The target was the DUF3788 domain-containing protein from Sphaerochaeta.

Target sequence: MWHLMFSEDQAPSLNQMSEFVGSERKRWDHLNEYLQGTYHVTPSIEYSSCSAQPGWNVKYRKGGKSLCTLYPLKDSFIALVVVGPKNDEQVAFEMEAGLFSSSVSNTFAKAKPMSMGRWLMIEAVDDDVLEDIKHLISIRLAS

Starting nanobody, numbered sequentially along the chain: EVQLVESGGGVVQPGGSLRLSCVASRIDVGLIDMAWYRQTPGNQRDWLATILFSGRTGYADSVKGRFTVSRDNAKNTVYLQMNSLRPEDTALYYCRDFNSGYWGQGTLVTVSS

Computed backbone of the complex, before any changes:
């Protein structure tokens, strides 16, 4: 379990996270490089004691706005992207048009719309899902 | 500062065609996701189509099969090809860059007999 490898006072490097991500390392590395290069942001390696996603994660912010949070898993990772209230209708229309992969559309449909938006926990299982994550992040920034 | 300039609007008869252009500056259209919207007076902007930087596209039901979004990276331009135009397509048309959130100034399309 990732949260057992590094305690709260023992932060991992981004490379150590990439090693744990294992077989999905190429997508993890690509997404991190994409965010840094495209948006000129730096990763913030932060600890969460949340029971759902405990341990060290990578957070990206621009202009005080959270773009995403990346949670390393064994041979996988999860991207948390928030669809804000101003963007919810736009994303819903794009989902209905079939722009997103079915797994991401299903995640959106199941996510409870809250006052701060929908919190989408997306497991990065293939390149199509990775592109969906990137698009959701671009929509987040465009607001 | 990113700028988007729409052009290609005009007056056409029902059943006609137009191609709208969105020329971007200070951003590479090949690396970002772009969309087209339209607006009639007193209404919110309606989403029409999105093109992802990969080339993957999605269309609103109202225009699917009649409108096509495309991109020319060499000209840094996104296009909206509009065929089989109807009077209800009369609107101000905008492109949007999702990376910056900027809108163009819009280009007017009038479909009337």
């Amino acid at each position: 379990m990732w949260h057992l490898m590094f305690s709260e006072d023992q932060a991992p490097s981004l490379n150590q996270m990439s090693e744990f991500v294992g077989s999905e390392r190429k997508r993890w590395d690509h997404l991190n490089e994409y965010l840094q290069g495209t948006y000129h942001v730096t990763p913030s390696i932060e600890y969460s004691s949340c029971s759902a996603q405990p341990g060290w994660n990578v957070k990206y912010r621009k202009g005080g706005k959270s773009l995403c949070t990346l949670y390393p898993l064994k041979d996988s990772f999860i991207a948390l992207v928030v669809v804000g209230p101003k963007n919810d209708e736009q994303v819903a229309f794009e989902m209905e048009a079939g722009l997103f992969s079915s797994s991401v559309s299903n995640t959106f449909a199941k996510a409870k719309p809250m006052s701060m938006g929908r919190w989408l926990m997306i497991e990065a299982v293939d390149d199509d899902v990775l592109e969906d994550i990137k698009h959701l992040i671009s929509i987040r920034l465009a607001s | 500062e990113v700028q988007l300039v729409e052009s290609g609007g005009g007056v056409v008869q029902p059943g006609g065609s137009l191609r709208l252009s969105c020329v971007a500056s200070r951003i590479d259209v090949g690396l970002i996701d772009m969309a087209w919207y339209r607006q009639t007076p007193g209404n919110q902007r309606d989403w029409l189509a999105t093109i992802l930087f990969s080339g993957r596209t999605g269309y609103a039901d109202s225009v699917k099969g009649r409108f096509t979004v495309s991109r020319d990276n060499a000209k840094n331009t996104v296009y909206l090809q509009m065929n089989s135009l109807r009077p209800e397509d009369t609107a101000l048309y905008y492109c949007r860059d999702f990376n910056s959130g900027y809108w163009g100034q819009g280009t007017l399309v009038t479909v009337s007999s």

All structures and outcomes described here were computed, and none was tested by experiment.

The first variant, Asp33Ala in CDR1, was predicted to bind more tightly than the starting design. The aspartate had hydrogen-bonded to the target's His135 and lain against it, whereas alanine only grazed it. Elsewhere, the binder's Phe53 gained a backbone hydrogen bond to the target's Glu131, and its Arg56 settled against the target's Asp128. Stripping water from a carboxylate is costly, and the aspartate's hydrogen bond may not have repaid that cost. Ala33 was carried forward.

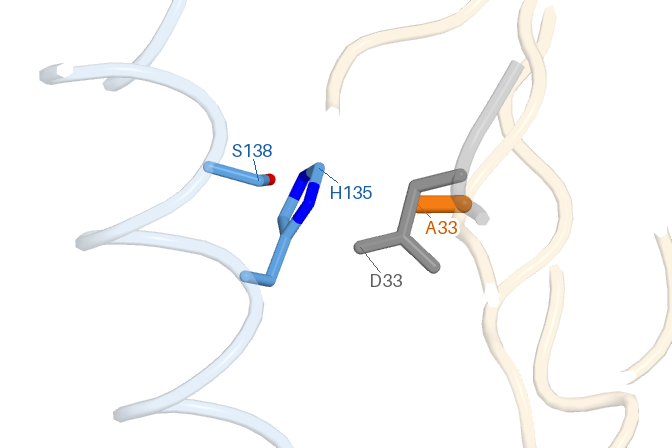
Asp33Ala beside the target's His135 and Ser138, with the old side chain in gray, the new one in orange and target residues in blue. Only one of the repeated predictions is pictured each time, with dashes for its possible hydrogen bonds; some don't hold up in repeat predictions, and the text doesn't count them.

With Ile32Thr in CDR1 and Arg96Met and Asn99Ile in CDR3, computed binding went up. Position 32 made no lasting contact either way, and methionine gave up Arg96's faint contact with the target's Ala142. At position 99, a hydrogen bond to the target's Tyr39 was exchanged for packing against the neighboring Thr38. A nonpolar side chain may suit that helix surface, but the gain could not be assigned to any one substitution. All three were kept.

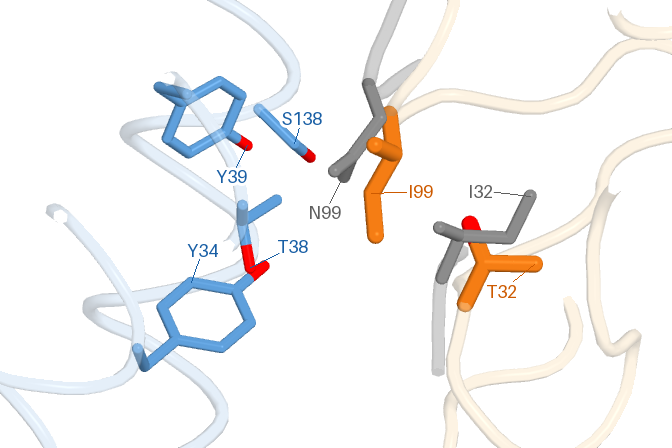
Asn99Ile and Ile32Thr, with the target's Tyr34, Thr38, Tyr39 and Ser138.

Gly101Ile, in CDR3, was computed to be strongly unfavorable against the best design so far. Glycine had just brushed the target's Ala142, and with isoleucine the nanobody could not be placed reliably. A branched side chain may have crowded this spot or restricted the loop's backbone, so glycine stayed.

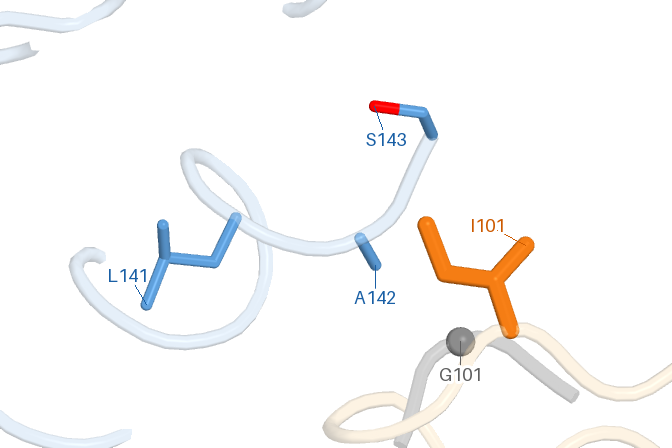
Gly101Ile, overlaid on the earlier design's pose, near the target's Leu141, Ala142 and Ser143.

The next variant combined Thr50Val, Leu52Asp and Tyr59Gly in CDR2 and was predicted to bind much more weakly. Its binding mode was uncertain, leaving only the old contacts as a guide. Thr50 had hydrogen-bonded to the target's Glu94, which valine's side chain cannot do. Leu52 had nestled among the target's Leu99, Glu131 and His135, where aspartate would put a negative charge beside a glutamate. Either was a plausible liability, while Tyr59 had only skimmed the target's Ala97. The set was dropped.

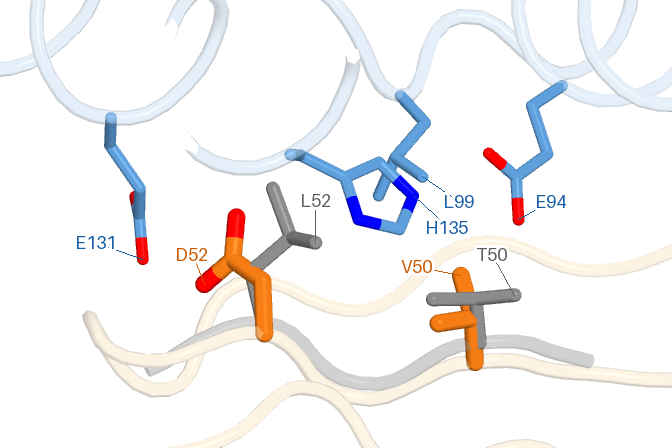
Leu52Asp and Thr50Val, overlaid on the earlier design's pose, with the target's Glu94, Leu99, Glu131 and His135.

Computed binding fell sharply with Arg56Glu in CDR2 plus Phe98Tyr and Ile99Leu in CDR3, and no dependable pose emerged. Arg56 had formed salt bridges with the target's Glu131 and Asp132 and hydrogen bonds to the backbone of its Leu99 and Asp128, so glutamate would probably be repelled there. The binder's Phe98 had rested on the target's His135 and Ile139, and its Ile99 on Thr38. Charge reversal was the obvious suspect, though it was not isolated, and none of the three was retained.

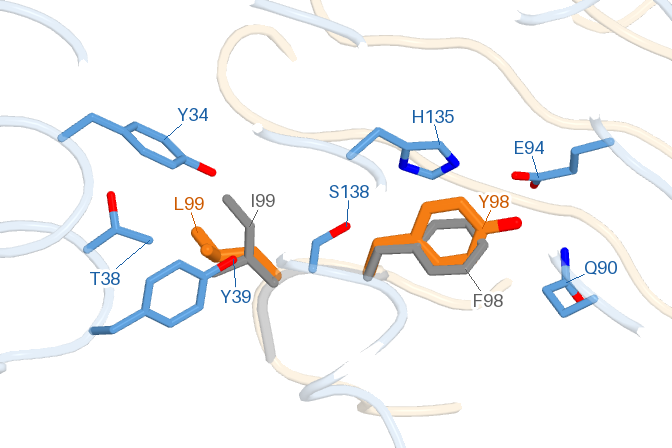
Phe98Tyr and Ile99Leu, overlaid on the earlier design's pose, with the target's Tyr34, Thr38, Tyr39, Gln90, Glu94, His135 and Ser138.

Phe98Ser on its own was predicted to weaken binding greatly. Where the ring had packed against the target's His135 and Ile139, serine made only glancing contact with His135, Ser138 and Ala142. A small polar group apparently could not cover this face of the helix, and phenylalanine remained.

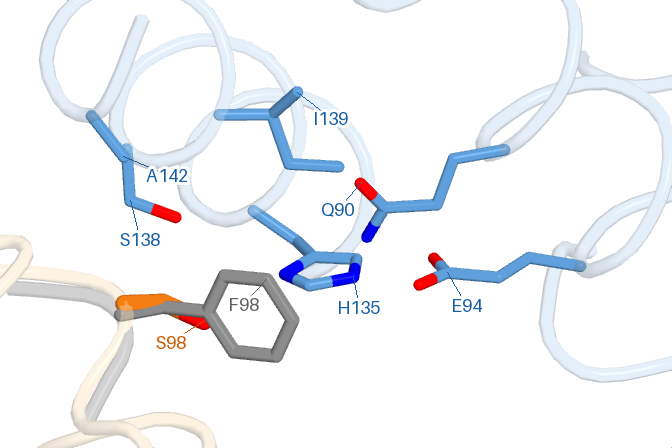
Phe98Ser, with the target's Gln90, Glu94, His135, Ser138, Ile139 and Ala142.

Returning to CDR1, Ala33Pro was predicted to bind more tightly. Proline packed against the target's His135, which alanine had scarcely reached, and the binder's Phe98 extended its packing to the target's Ser138. The ring seemed to restore the contact aspartate once made without bringing back its charge, and may also have stiffened the backbone. This became the best design so far.

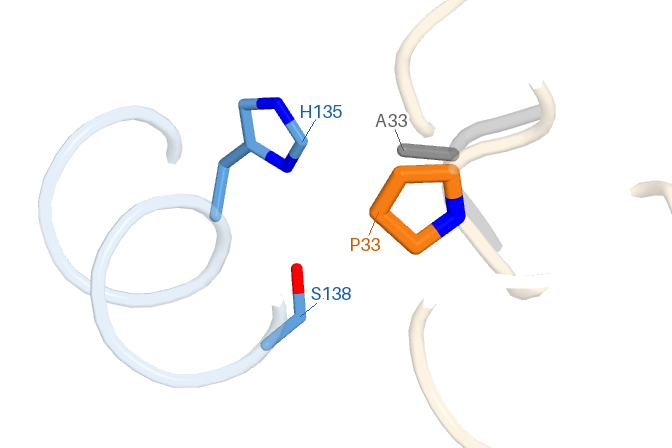
Ala33Pro beside the target's His135 and Ser138.

Together, Thr50His, Arg56Asn and Gly58Leu in CDR2 were computed to be highly unfavorable, with no well-defined complex. Histidine needed more room than Thr50 had occupied against the target's Glu94 and Leu99, and asparagine could not reproduce Arg56's salt bridges. Leucine added bulk where Gly58 had lightly touched the target's Ala97 and Leu99. Any of these could have been responsible, and all were discarded.

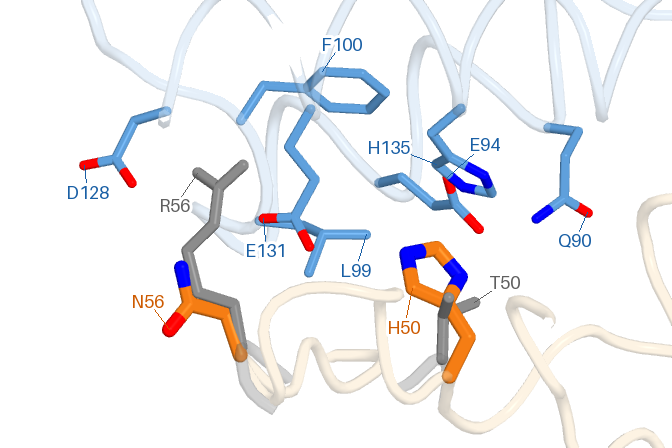
Arg56Asn and Thr50His, overlaid on the earlier design's pose, with the target's Gln90, Glu94, Leu99, Phe100, Asp128, Glu131 and His135.

A variant carrying Phe53His and Tyr59Phe in CDR2 and Gly101Ile in CDR3 was predicted to bind far more weakly. Phe53 had lain against the target's Tyr34, Glu131 and Lys134, but histidine held no stable contact. Phe59 grazed the target's Phe93, and Ile101 packed on its Leu141 and Ala142. Despite some other new contacts, the binder's Pro33 lost His135, and its framework residues Tyr37 and Trp47 lost a hydrogen bond to Gln90 and packing on Ala97, respectively. The nanobody seemed to have shifted, perhaps to accommodate Ile101, and the variant was set aside.

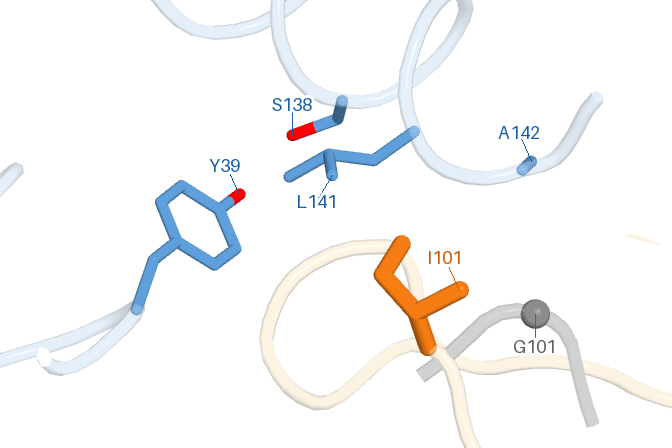
Gly101Ile, with the target's Tyr39, Ser138, Leu141 and Ala142.

Ser54Asn and Tyr59His in CDR2, with Phe98Ile in CDR3, sent computed binding steeply down and left the pose unresolved. Ser54 had held the target's Glu131 through both hydroxyl and backbone, a geometry the longer asparagine might not match. Isoleucine lacked the flat ring that Phe98 had laid across the target's His135, Ser138 and Ile139, while Tyr59 had little contact to lose. The effects could not be separated, and none of these substitutions was kept.

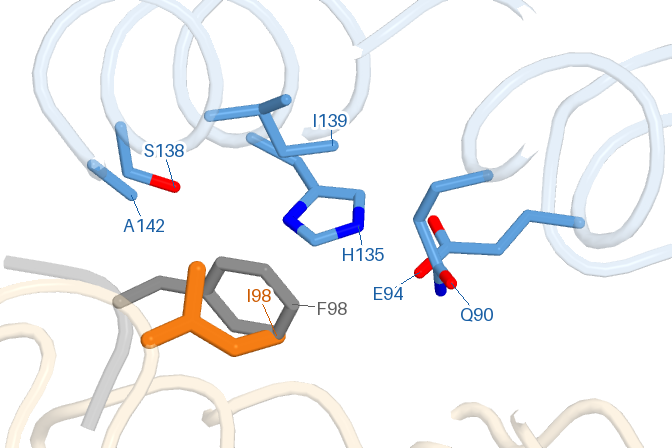
Phe98Ile, with the target's Gln90, Glu94, His135, Ser138, Ile139 and Ala142.

Thr50Ser, in CDR2, was computed to be strongly unfavorable. Serine preserved the hydrogen bond to the target's Glu94 but lost threonine's packing on Glu94 and Leu99. The binder's Arg56 also lost its bond to the backbone of the target's Asp128, and new packing by its Phe53 on His135 and Phe98 on Ala142 did not compensate. Threonine was retained, its methyl group apparently filling a space that helped seat CDR2.

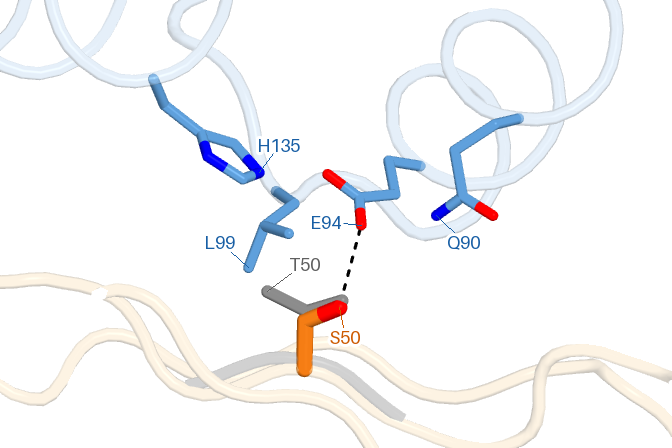
Thr50Ser, with the target's Gln90, Glu94, Leu99 and His135.

Ser54Gly, also in CDR2, was predicted to bind more weakly. Glycine kept the backbone hydrogen bond to the target's Glu131, but the hydroxyl's bond disappeared, as did the backbone bond from the binder's Phe53. Serine stayed, and probably served both to engage the carboxylate and to hold the loop around it.

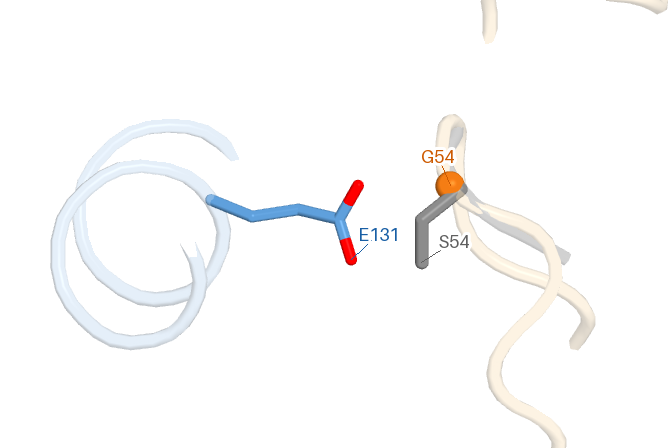
Ser54Gly beside the target's Glu131.

Computed binding was essentially unchanged by Tyr59Leu in CDR2. Both side chains merely brushed the target's Ala97, suggesting that this position lay at the rim of the interface and contributed little. Tyrosine was left in place.

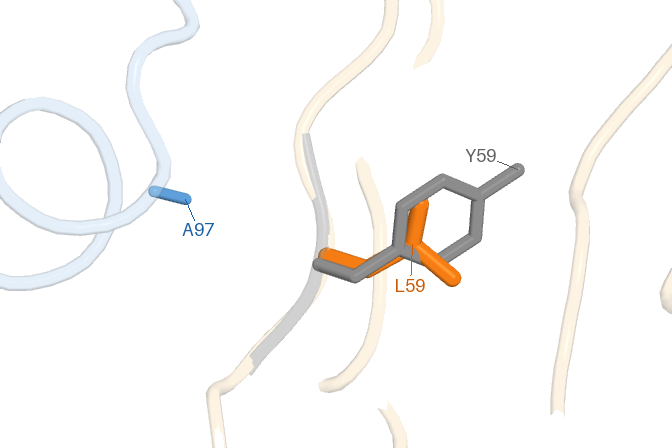
Tyr59Leu beside the target's Ala97.

In CDR3, Phe98Leu was predicted to bind much more weakly. Leucine traded the ring's packing on the target's His135, Ser138 and Ile139 for slight contact with His135, Ser138 and Ala142. The binder's Pro33 also came off His135, and its Thr50 lost hold of the target's Glu94. Hydrophobicity alone seemed insufficient, with the ring's size and shape supporting neighboring contacts too, so Phe98 was kept.

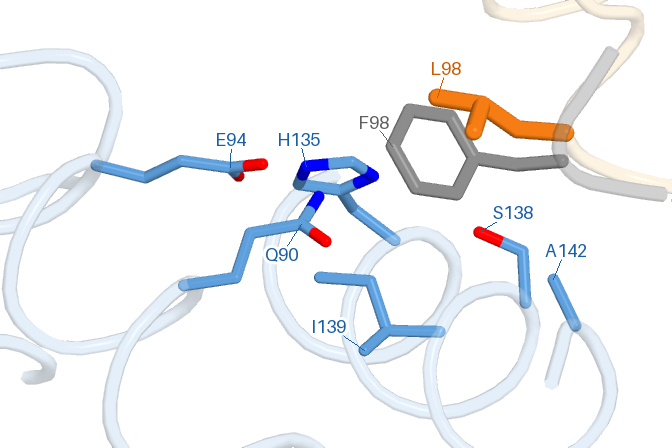
Phe98Leu, with the target's Gln90, Glu94, His135, Ser138, Ile139 and Ala142.

Pro33Phe in CDR1, with Arg56Lys and Tyr59Ser in CDR2, was computed to be about neutral. Phe33 spread beyond the target's His135 to Glu131, Lys134 and Ser138. Lys56 lost arginine's salt bridges and its hydrogen bonds, instead bonding to the backbone of the target's Gly98 and leaning on its Leu99, while Ser59 still only grazed Ala97. The binder's Trp47 gained packing on that same leucine, and its Phe53 lost Lys134. Wider packing may have offset the lost charge pairs, but no variant tested that separately, and the set was not adopted.

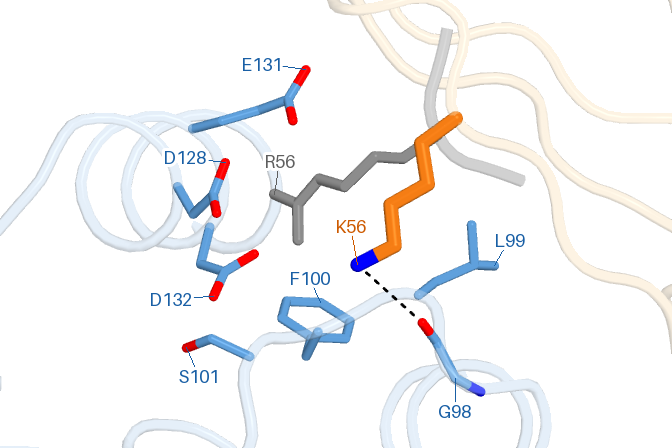
Arg56Lys, with the target's Gly98, Leu99, Phe100, Ser101, Asp128, Glu131 and Asp132.

The best design overall was the Ala33Pro variant, which differed from the start by Ile32Thr, Asp33Pro, Arg96Met and Asn99Ile. It was predicted to bind far more tightly than the starting nanobody, with a confidently modelled interface.

Final sequence: EVQLVESGGGVVQPGGSLRLSCVASRIDVGLTPMAWYRQTPGNQRDWLATILFSGRTGYADSVKGRFTVSRDNAKNTVYLQMNSLRPEDTALYYCMDFISGYWGQGTLVTVSS

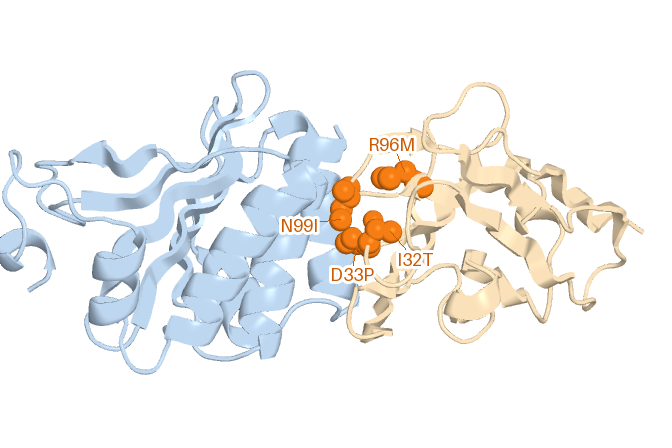
The whole final complex, with the target in pale blue, the binder in pale orange and side chains that differ from the start as orange spheres.

Against this target, the predictions favored nonpolar cover for the helix bearing His135, Ser138 and Ile139: phenylalanine at binder position 98, and proline over alanine or aspartate at 33. In CDR2 they favored threonine at 50, supplying both a hydroxyl and a methyl near the target's Glu94 and Leu99, and serine at 54 for the target's Glu131. The binder's Leu52, Phe53 and Arg56 completed this surface, the arginine pairing with the target's Glu131 and Asp132, although none was varied alone and lysine at 56 was tolerated in one combination. The framework's Tyr37 and Trp47, never substituted, engaged the target's helix from Gln90 to Ala97, and the binder's Ile99 rested on the target's Thr38, while position 59 appeared permissive. The predictions argued against smaller side chains at binder positions 50, 54 and 98, isoleucine in place of Gly101 and, more tentatively, acidic residues at 52 or 56 facing the target's own carboxylates.